Client: The target is a DUF4145 domain-containing protein from Gammaproteobacteria, possibly just one domain of it: MRVRNYISLKDREPRQAPDHLPQAIDAAFREGAACLGVGCVNAASTMFRLCVDMAVSDILKDVSGEQPDPRTKRSLGLLIPWLFEKGYLPEELHDLSTCIKDDGNDGAHRGNLSEQDADDLFDFTVVLLEGLYTRKERIRLARIRRNERGKGG

My starting design is an 88-residue minibinder: GEKEREEKELEKMFLIYYKRFIRLLKVYKKMKDNPEFKGIAKRLKFRLRYKARRILAILEEMEEKGFKKFEEFKKKAEIVEKEEKKLQ

Backbone model:
Amino acid sequence: MRVRNYISLKDREPRQAPDHLPQAIDAAFREGAACLGVGCVNAASTMFRLCVDMAVSDILKDVSGEQPDPRTKRSLGLLIPWLFEKGYLPEELHDLSTCIKDDGNDGAHRGNLSEQDADDLFDFTVVLLEGLYTRKERIRLARIRRNERGKGG
Amino acid sequence: GEKEREEKELEKMFLIYYKRFIRLLKVYKKMKDNPEFKGIAKRLKFRLRYKARRILAILEEMEEKGFKKFEEFKKKAEIVEKEEKKLQ
Repeated sequence: MRVRNYISLKDREPRQAPDHLPQAIDAAFREGAACLGVGCVNAASTMFRLCVDMAVSDILKDVSGEQPDPRTKRSLGLLIPWLFEKGYLPEELHDLSTCIKDDGNDGAHRGNLSEQDADDLFDFTVVLLEGLYTRKERIRLARIRRNERGKGG
Repeated sequence: GEKEREEKELEKMFLIYYKRFIRLLKVYKKMKDNPEFKGIAKRLKFRLRYKARRILAILEEMEEKGFKKFEEFKKKAEIVEKEEKKLQ
């Protein structure tokens, strides 16, 4: 078999969605991954940011005690660090979260997003979704399977 | 000129990909031995190999075009290659 020595669409790693995502998030992720696979980096980035927005909204539903102020809630660039500070996001993700900038103000990313920028956002999105949905559901399903048919009801 | 501008653009791209590779590698190393992140670590391994191939492709372009700083970037690429082999 020939050794592949360059990157092409056929040689790219599959960009499969994490398991057990909520339907809306799963759809947005799959659209973003498809866009990324054909080089539509702006569209891909938009979909991955939508995934992050929805996931963060889910996290906020479970926040008890101190709430983020309204300015923080409206900006992913402020909200993500807040969530790390308060322990709602695993510290292992922190170094990846720098791809979430609040540079909606025309920073280096507006209108000039690169494949690398979209790939970084993909990496953060995947790790976030795996931690929030995939891992938790696998634990829940494992408990259910242990008891599923052994219950008297 | 045009060649000098193209050379600076390619160098910037290499360094961006290199820094992002190192950052992702750091995350992977934190996760690879933690059972809670086994699935994520597996995905990150594939992502790291993809990013390594991108960096090596940029290095090849630098060599083909005779860039002045090729040897400097080759040293960084050797680090990437070494780390990518560990992911096998």

Where does it sit?

Consultant: Its first two helices and their connecting loop lie against a mostly helical surface. There the target offers acidic residues, including Asp95, Asp119, Asp120, Asp123 and Glu130, beside nonpolar Leu96, Phe122, Val126 and Val127. All structures and outcomes here are computed, and none is measured.

Client: The first trial pairs binder mutations Arg20→Thr and Ile40→Val. Arg20 touches the target's Gln116 and forms salt bridges with Asp117 and Asp120, while Ile40 rests on Val127 and Glu130. Does this variant outperform the starting design?

Consultant: No, it is predicted to underperform, so the start remains the incumbent, our best so far. No reliable bound arrangement emerges. Losing charge and reach may hurt, but neither mutation can be singled out.

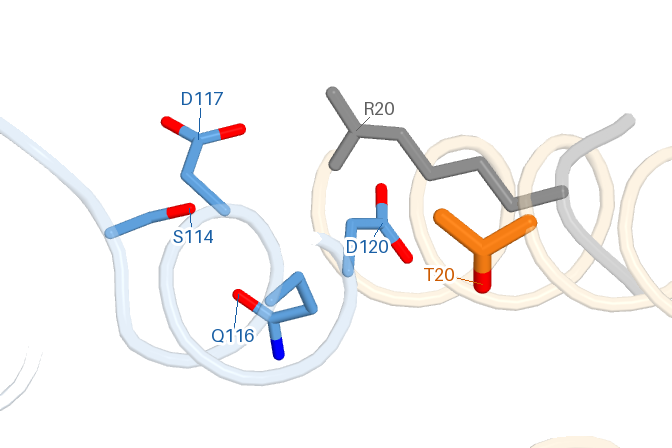
Arg20→Thr near target Gln116, Asp117 and Asp120, with the old side chain gray, the new one orange and target residues blue. Dashes in these pictures mark polar contacts in a single prediction; some don't hold up in repeat predictions, and the text doesn't count them.

Client: What about Met13→Thr with Ile16→Ser? The binder's Met13 has no lasting contact, and Ile16 only grazes target Gln116. Stronger or weaker?

Consultant: Much stronger in the prediction, and this becomes the incumbent. Both new residues merely brush Gln116. Elsewhere, binder Leu44 gains contact with target Val127 and Glu36 hydrogen-bonds through backbone to Arg135. Smaller polar side chains may let the helices settle better, though the contacts hardly explain so large a gain, or which mutation supplies it.

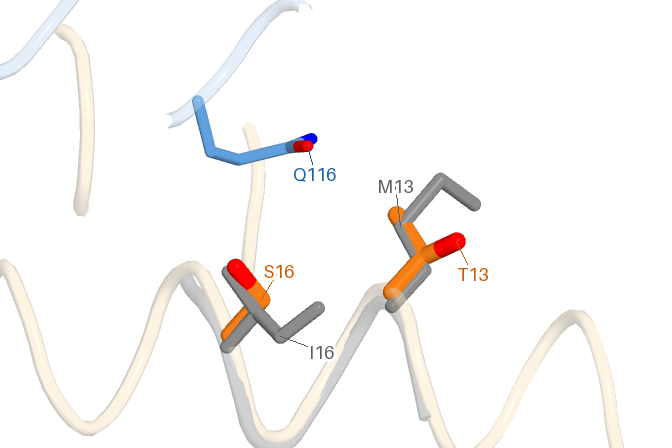
Met13→Thr and Ile16→Ser near target Gln116, with the old binder laid onto the new pose.

Client: Binder Phe46 now just skims target Glu13. Does Phe46→Tyr tend to improve or spoil binding?

Consultant: Neither, by the prediction, so the incumbent stays. Tyrosine finds no steady partner, suggesting that this position contributes little.

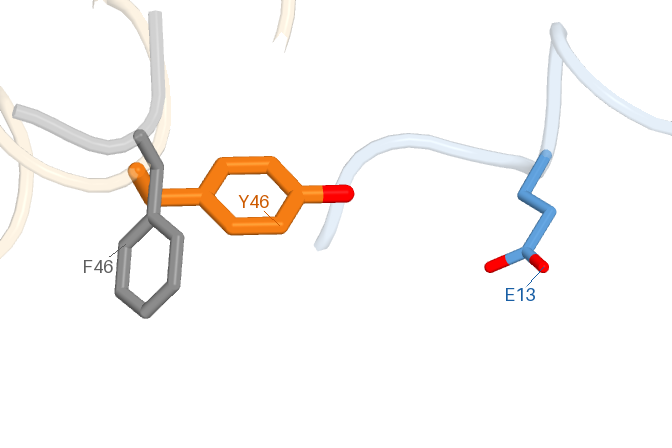
Phe46→Tyr near target Glu13.

Client: Binder Lys51 forms salt bridges with target Asp119 and Asp123. Does Lys51→Ile hold on more tightly?

Consultant: Seemingly not; its modelled grip loosens, and we keep lysine. Isoleucine makes no lasting contact, and binder Arg20 shifts toward those aspartates, giving up its earlier partners. This acidic cluster probably needs a positive charge at 51.

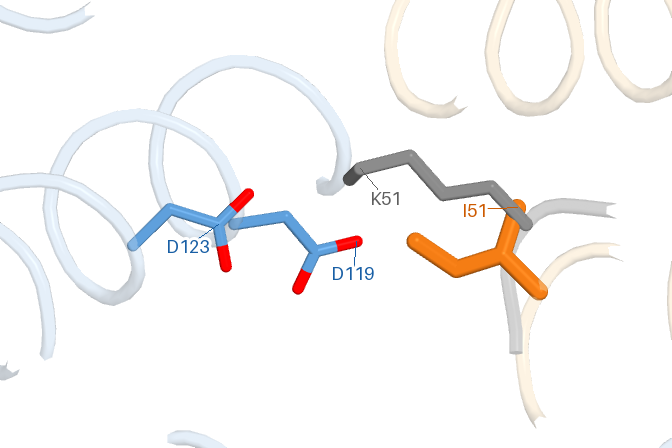
Lys51→Ile near target Asp119 and Asp123.

Client: I'm considering ordering Met31→Asn with Arg43→Asn. Binder Met31 lies against target Glu92 and Leu93. Arg43 touches Val126, pairs with Glu130 and hydrogen-bonds to Gln16's backbone. Better or worse?

Consultant: Far worse; predicted binding drops sharply, and both are discarded. Asn31 keeps only Glu92, and Asn43 only Val126. Short polar side chains probably cover these partly nonpolar surfaces poorly, though the blame cannot be divided.

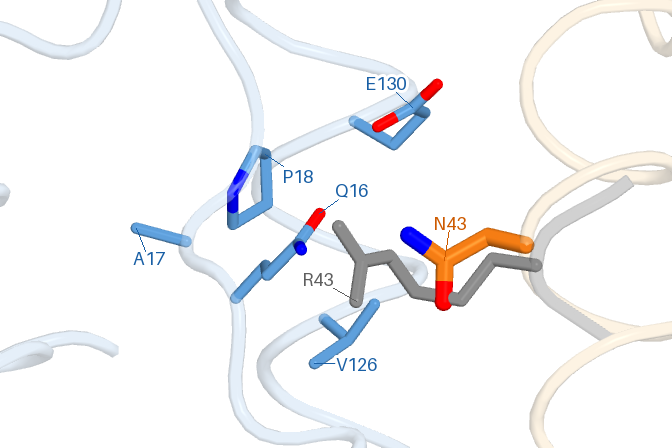
Arg43→Asn near target Gln16, Val126 and Glu130.

Client: Binder Arg20 still pairs with target Asp117 and Asp120 and touches Gln116. Does Arg20→Trp make a weaker or stronger partner?

Consultant: Stronger, the prediction indicates, making it the new incumbent. Tryptophan lies against Leu96, Cys99, Asp120 and Asp123, and hydrogen-bonds to Asp123. Its broad ring buries nonpolar surface while its NH can satisfy a carboxylate, which plausibly outweighs the lost salt bridges.

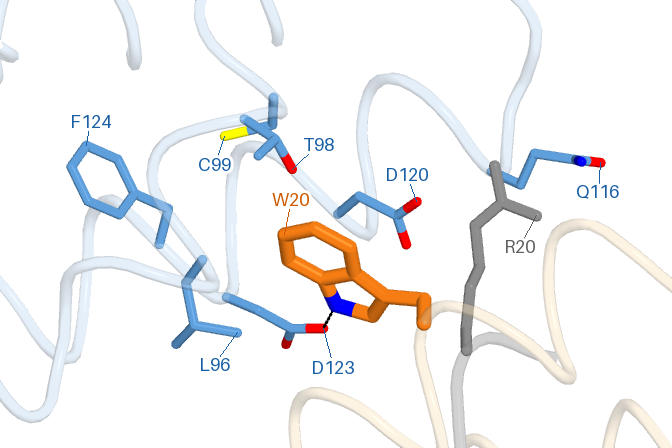
Arg20→Trp among target Leu96, Cys99, Asp120 and Asp123.

Client: In this incumbent, Lys51 pairs with target Asp120 and Asp123. Does Lys51→Arg outperform it?

Consultant: No, they are predicted to perform alike, so lysine stays. Arginine preserves those salt bridges and adds a hydrogen bond to Asp119's backbone. Taken with the isoleucine result, this suggests that charge matters more than which residue carries it.

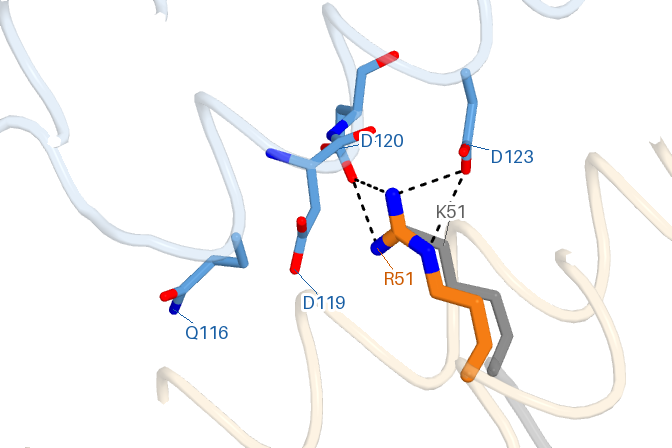
Lys51→Arg near target Asp119, Asp120 and Asp123.

Client: Glu36, in the binder's loop, forms a salt bridge with target Arg135. Is Glu36→Val a stronger or weaker binder?

Consultant: Weaker, as modelled, so we keep glutamate. Valine touches Arg135 and hydrogen-bonds to it through backbone, but neighboring binder Phe37 loses its contact with that arginine. Those replacements apparently cannot make up for the charge pair.

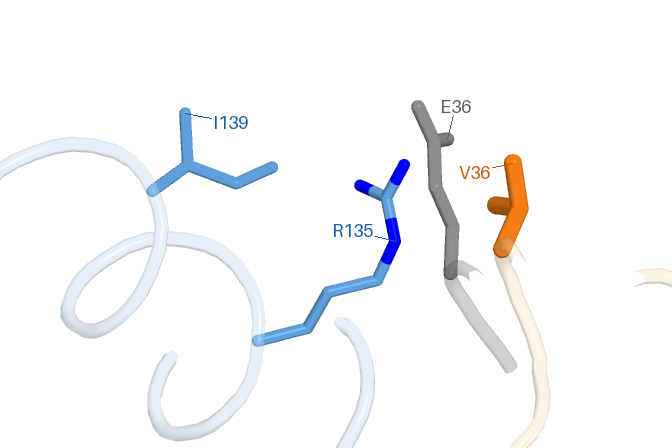
Glu36→Val near target Arg135.

Client: Take Trp20→Arg with Arg54→Lys. Binder Trp20 covers target Leu96 and Cys99 and bonds to Asp123, while Arg54 pairs with Glu115. Does the combination improve or spoil binding?

Consultant: It tends to spoil predicted binding, and the incumbent stands. Arg20 returns to Gln116, Asp117 and Asp120, and Lys54 has no stable partner. The earlier single mutation at 20 suggests that losing tryptophan could explain this, leaving the cost of Lys54 unknown.

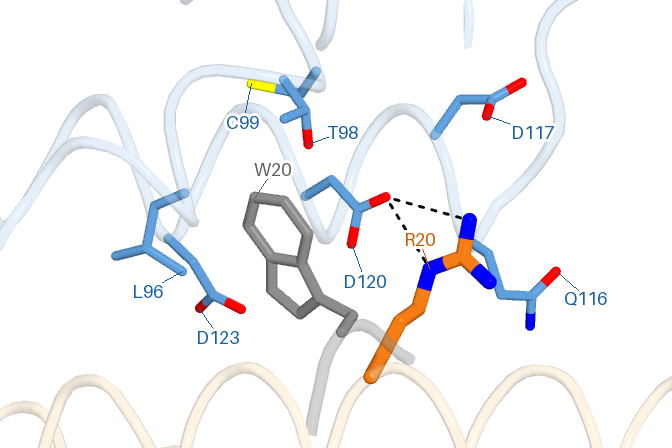
Trp20→Arg near target Leu96, Cys99, Asp117 and Asp120.

Client: Binder Leu24 nestles against target Leu96 and Asp123. Does Leu24→Gln hold on more tightly?

Consultant: Seemingly not; its predicted grip loosens greatly, so leucine stays. The complex no longer has a trustworthy placement. Glutamine probably brings a polar amide into a nonpolar contact where its hydrogen-bonding needs go unmet.

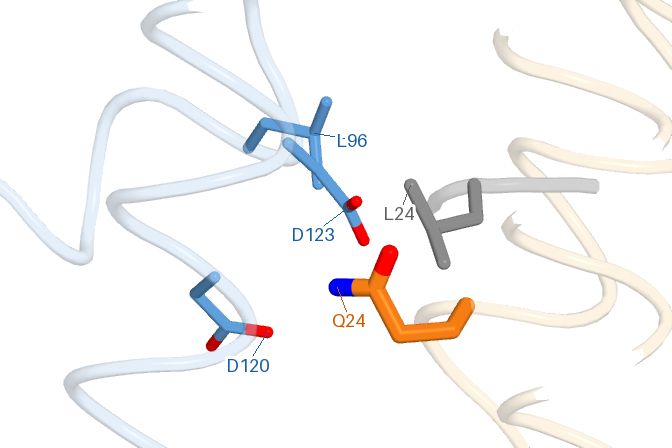
Leu24→Gln near target Leu96 and Asp123.

Client: Binder Gly39 hardly reaches target Glu130. If I order Gly39→Lys, should I expect better or worse binding?

Consultant: Neither; the prediction is about the same, and glycine remains. Lysine forms a salt bridge with target Asp19, but such a peripheral pair may gain little in competition with water.

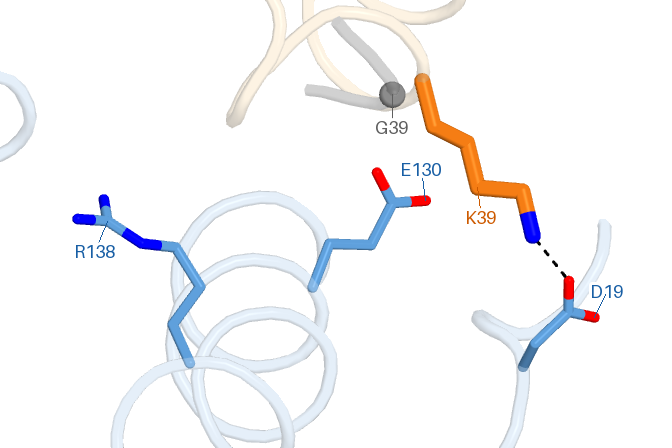
Gly39→Lys near target Asp19 and Glu130.

Client: Binder Arg43 hydrogen-bonds to the backbone of target Pro14 and Gln16, touches Val126 and pairs with Glu130. Is Arg43→Phe a weaker or stronger partner?

Consultant: Stronger, it appears from the prediction, and it becomes the incumbent. The ring sits against Arg15, Phe122, Asp123, Val126 and Val127. Filling that largely nonpolar patch seems worth more than arginine's polar bonds. Asparagine, tried in the earlier pair, offers neither the bulk nor the nonpolar surface.

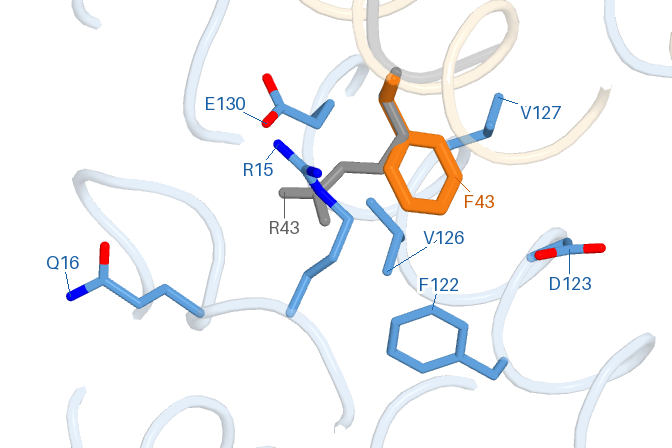
Arg43→Phe among target Arg15, Phe122, Val126 and Val127.

Client: Binder Lys26 leans on target Asp95 and forms a salt bridge with it. Does Lys26→Arg outperform the incumbent?

Consultant: No, their computed performance is alike, so lysine stays. Arginine only brushes Asp95, while binder Lys30 takes up the salt bridge, perhaps compensating.

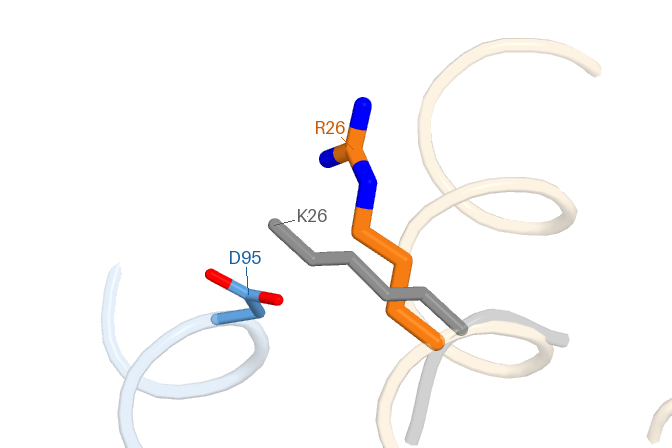
Lys26→Arg near target Asp95.

Client: Binder Glu61 has no persistent target contact. Is Glu61→Gln stronger or weaker?

Consultant: Neither; it is predicted to be on par, and we leave it out. Glutamine also finds no partner, so this charge is probably too remote to matter.

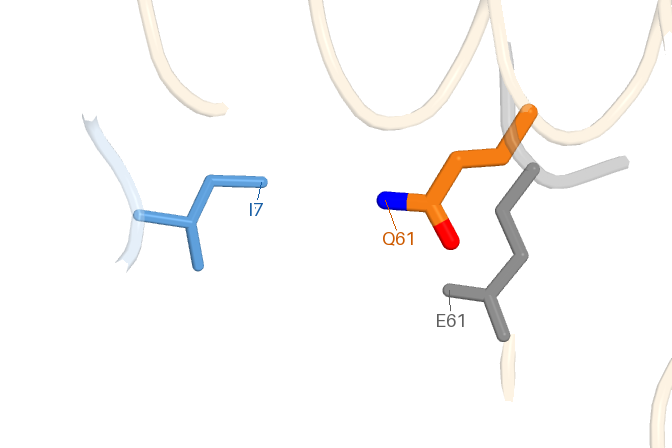
Glu61→Gln with target Ile7.

Client: Now combine Lys26→Arg with Glu81→Gln. Binder Lys26 pairs with target Asp95, and Glu81, on the third helix, makes no steady contact. Does that improve or spoil binding?

Consultant: It seems to do neither in the prediction, so the incumbent holds. This time Arg26 pairs with Asp95, as does Lys30, while Gln81 remains unengaged. Either basic residue appears adequate at 26.

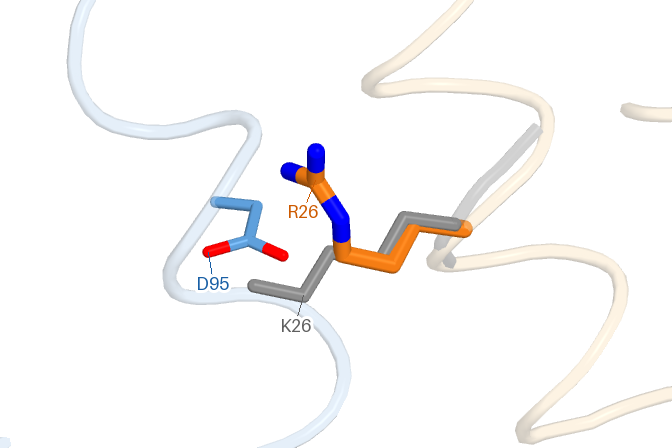
Lys26→Arg, from the paired mutation, near target Asp95.

Client: Binder Glu60 also lacks a regular partner. Does Glu60→Asp hold on more tightly?

Consultant: Seemingly not; its modelled grip stays similar, and glutamate remains. Aspartate touches target Arg2 and hydrogen-bonds to the backbone of Val3 and Arg4. Chain ends are often mobile, which might explain why these contacts bring no clear gain.

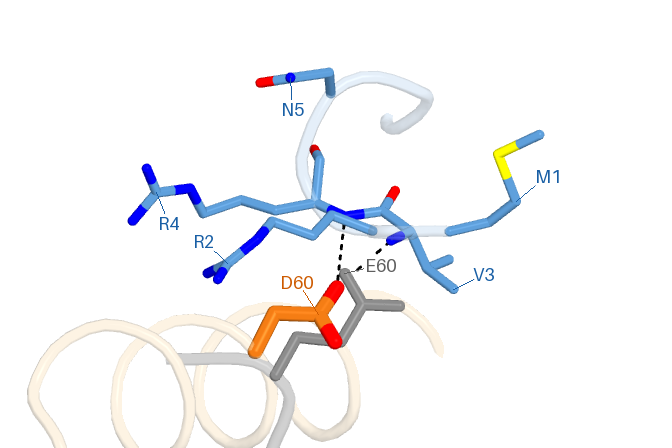
Glu60→Asp near target Arg2, Val3 and Arg4.

Client: Binder Tyr50 rests on target Asp11 and hydrogen-bonds to Asp119. Would an order of Tyr50→Asn bind better or worse?

Consultant: Neither; expected binding is about the same, so tyrosine stays. Asparagine loses those contacts, but binder Lys51 gains a salt bridge with Asp119, possibly offsetting the loss.

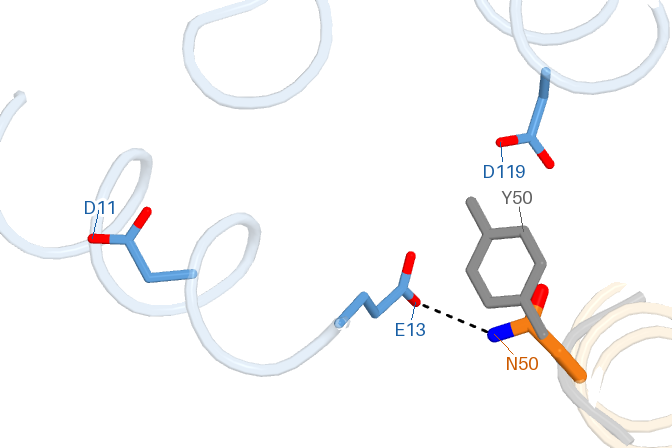
Tyr50→Asn near target Asp11 and Asp119.

Client: Which design comes out best overall?

Consultant: The one carrying Met13→Thr, Ile16→Ser, Arg20→Trp and Arg43→Phe. It is predicted to bind far better than the start, with a confidently modelled interface in which binder Ser16 now hydrogen-bonds to target Gln116.

Its sequence is: GEKEREEKELEKTFLSYYKWFIRLLKVYKKMKDNPEFKGIAKFLKFRLRYKARRILAILEEMEEKGFKKFEEFKKKAEIVEKEEKKLQ

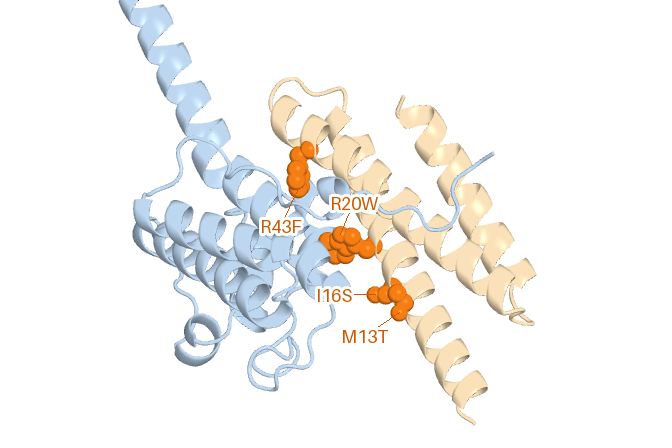
The whole final complex, with the target pale blue, the binder pale orange and side chains that differ from the start as orange spheres.

Client: So what does this target want from a binder?

Consultant: The predictions favor a nonpolar center supported by selected charge pairs. That means binder Trp20 against target Leu96 and Cys99, with a hydrogen bond to Asp123, Leu24 against Leu96, and Phe43 against Phe122, Val126 and Val127. Around them, they favor lysine or arginine at 51 facing the target's aspartates, and glutamate at 36 facing Arg135. Small polar residues at 13 and 16 are favored as a pair.

They argue against glutamine at 24, nonpolar replacements at 36 or 51, and short polar residues at 20, 31 or 43, although that last warning rests only on paired mutations. The changes tried at 26, 39, 46, 50, 60, 61 and 81 make little predicted difference, even when they add contacts. Covering the target's nonpolar patches looks more rewarding than adding polar bonds at the rim.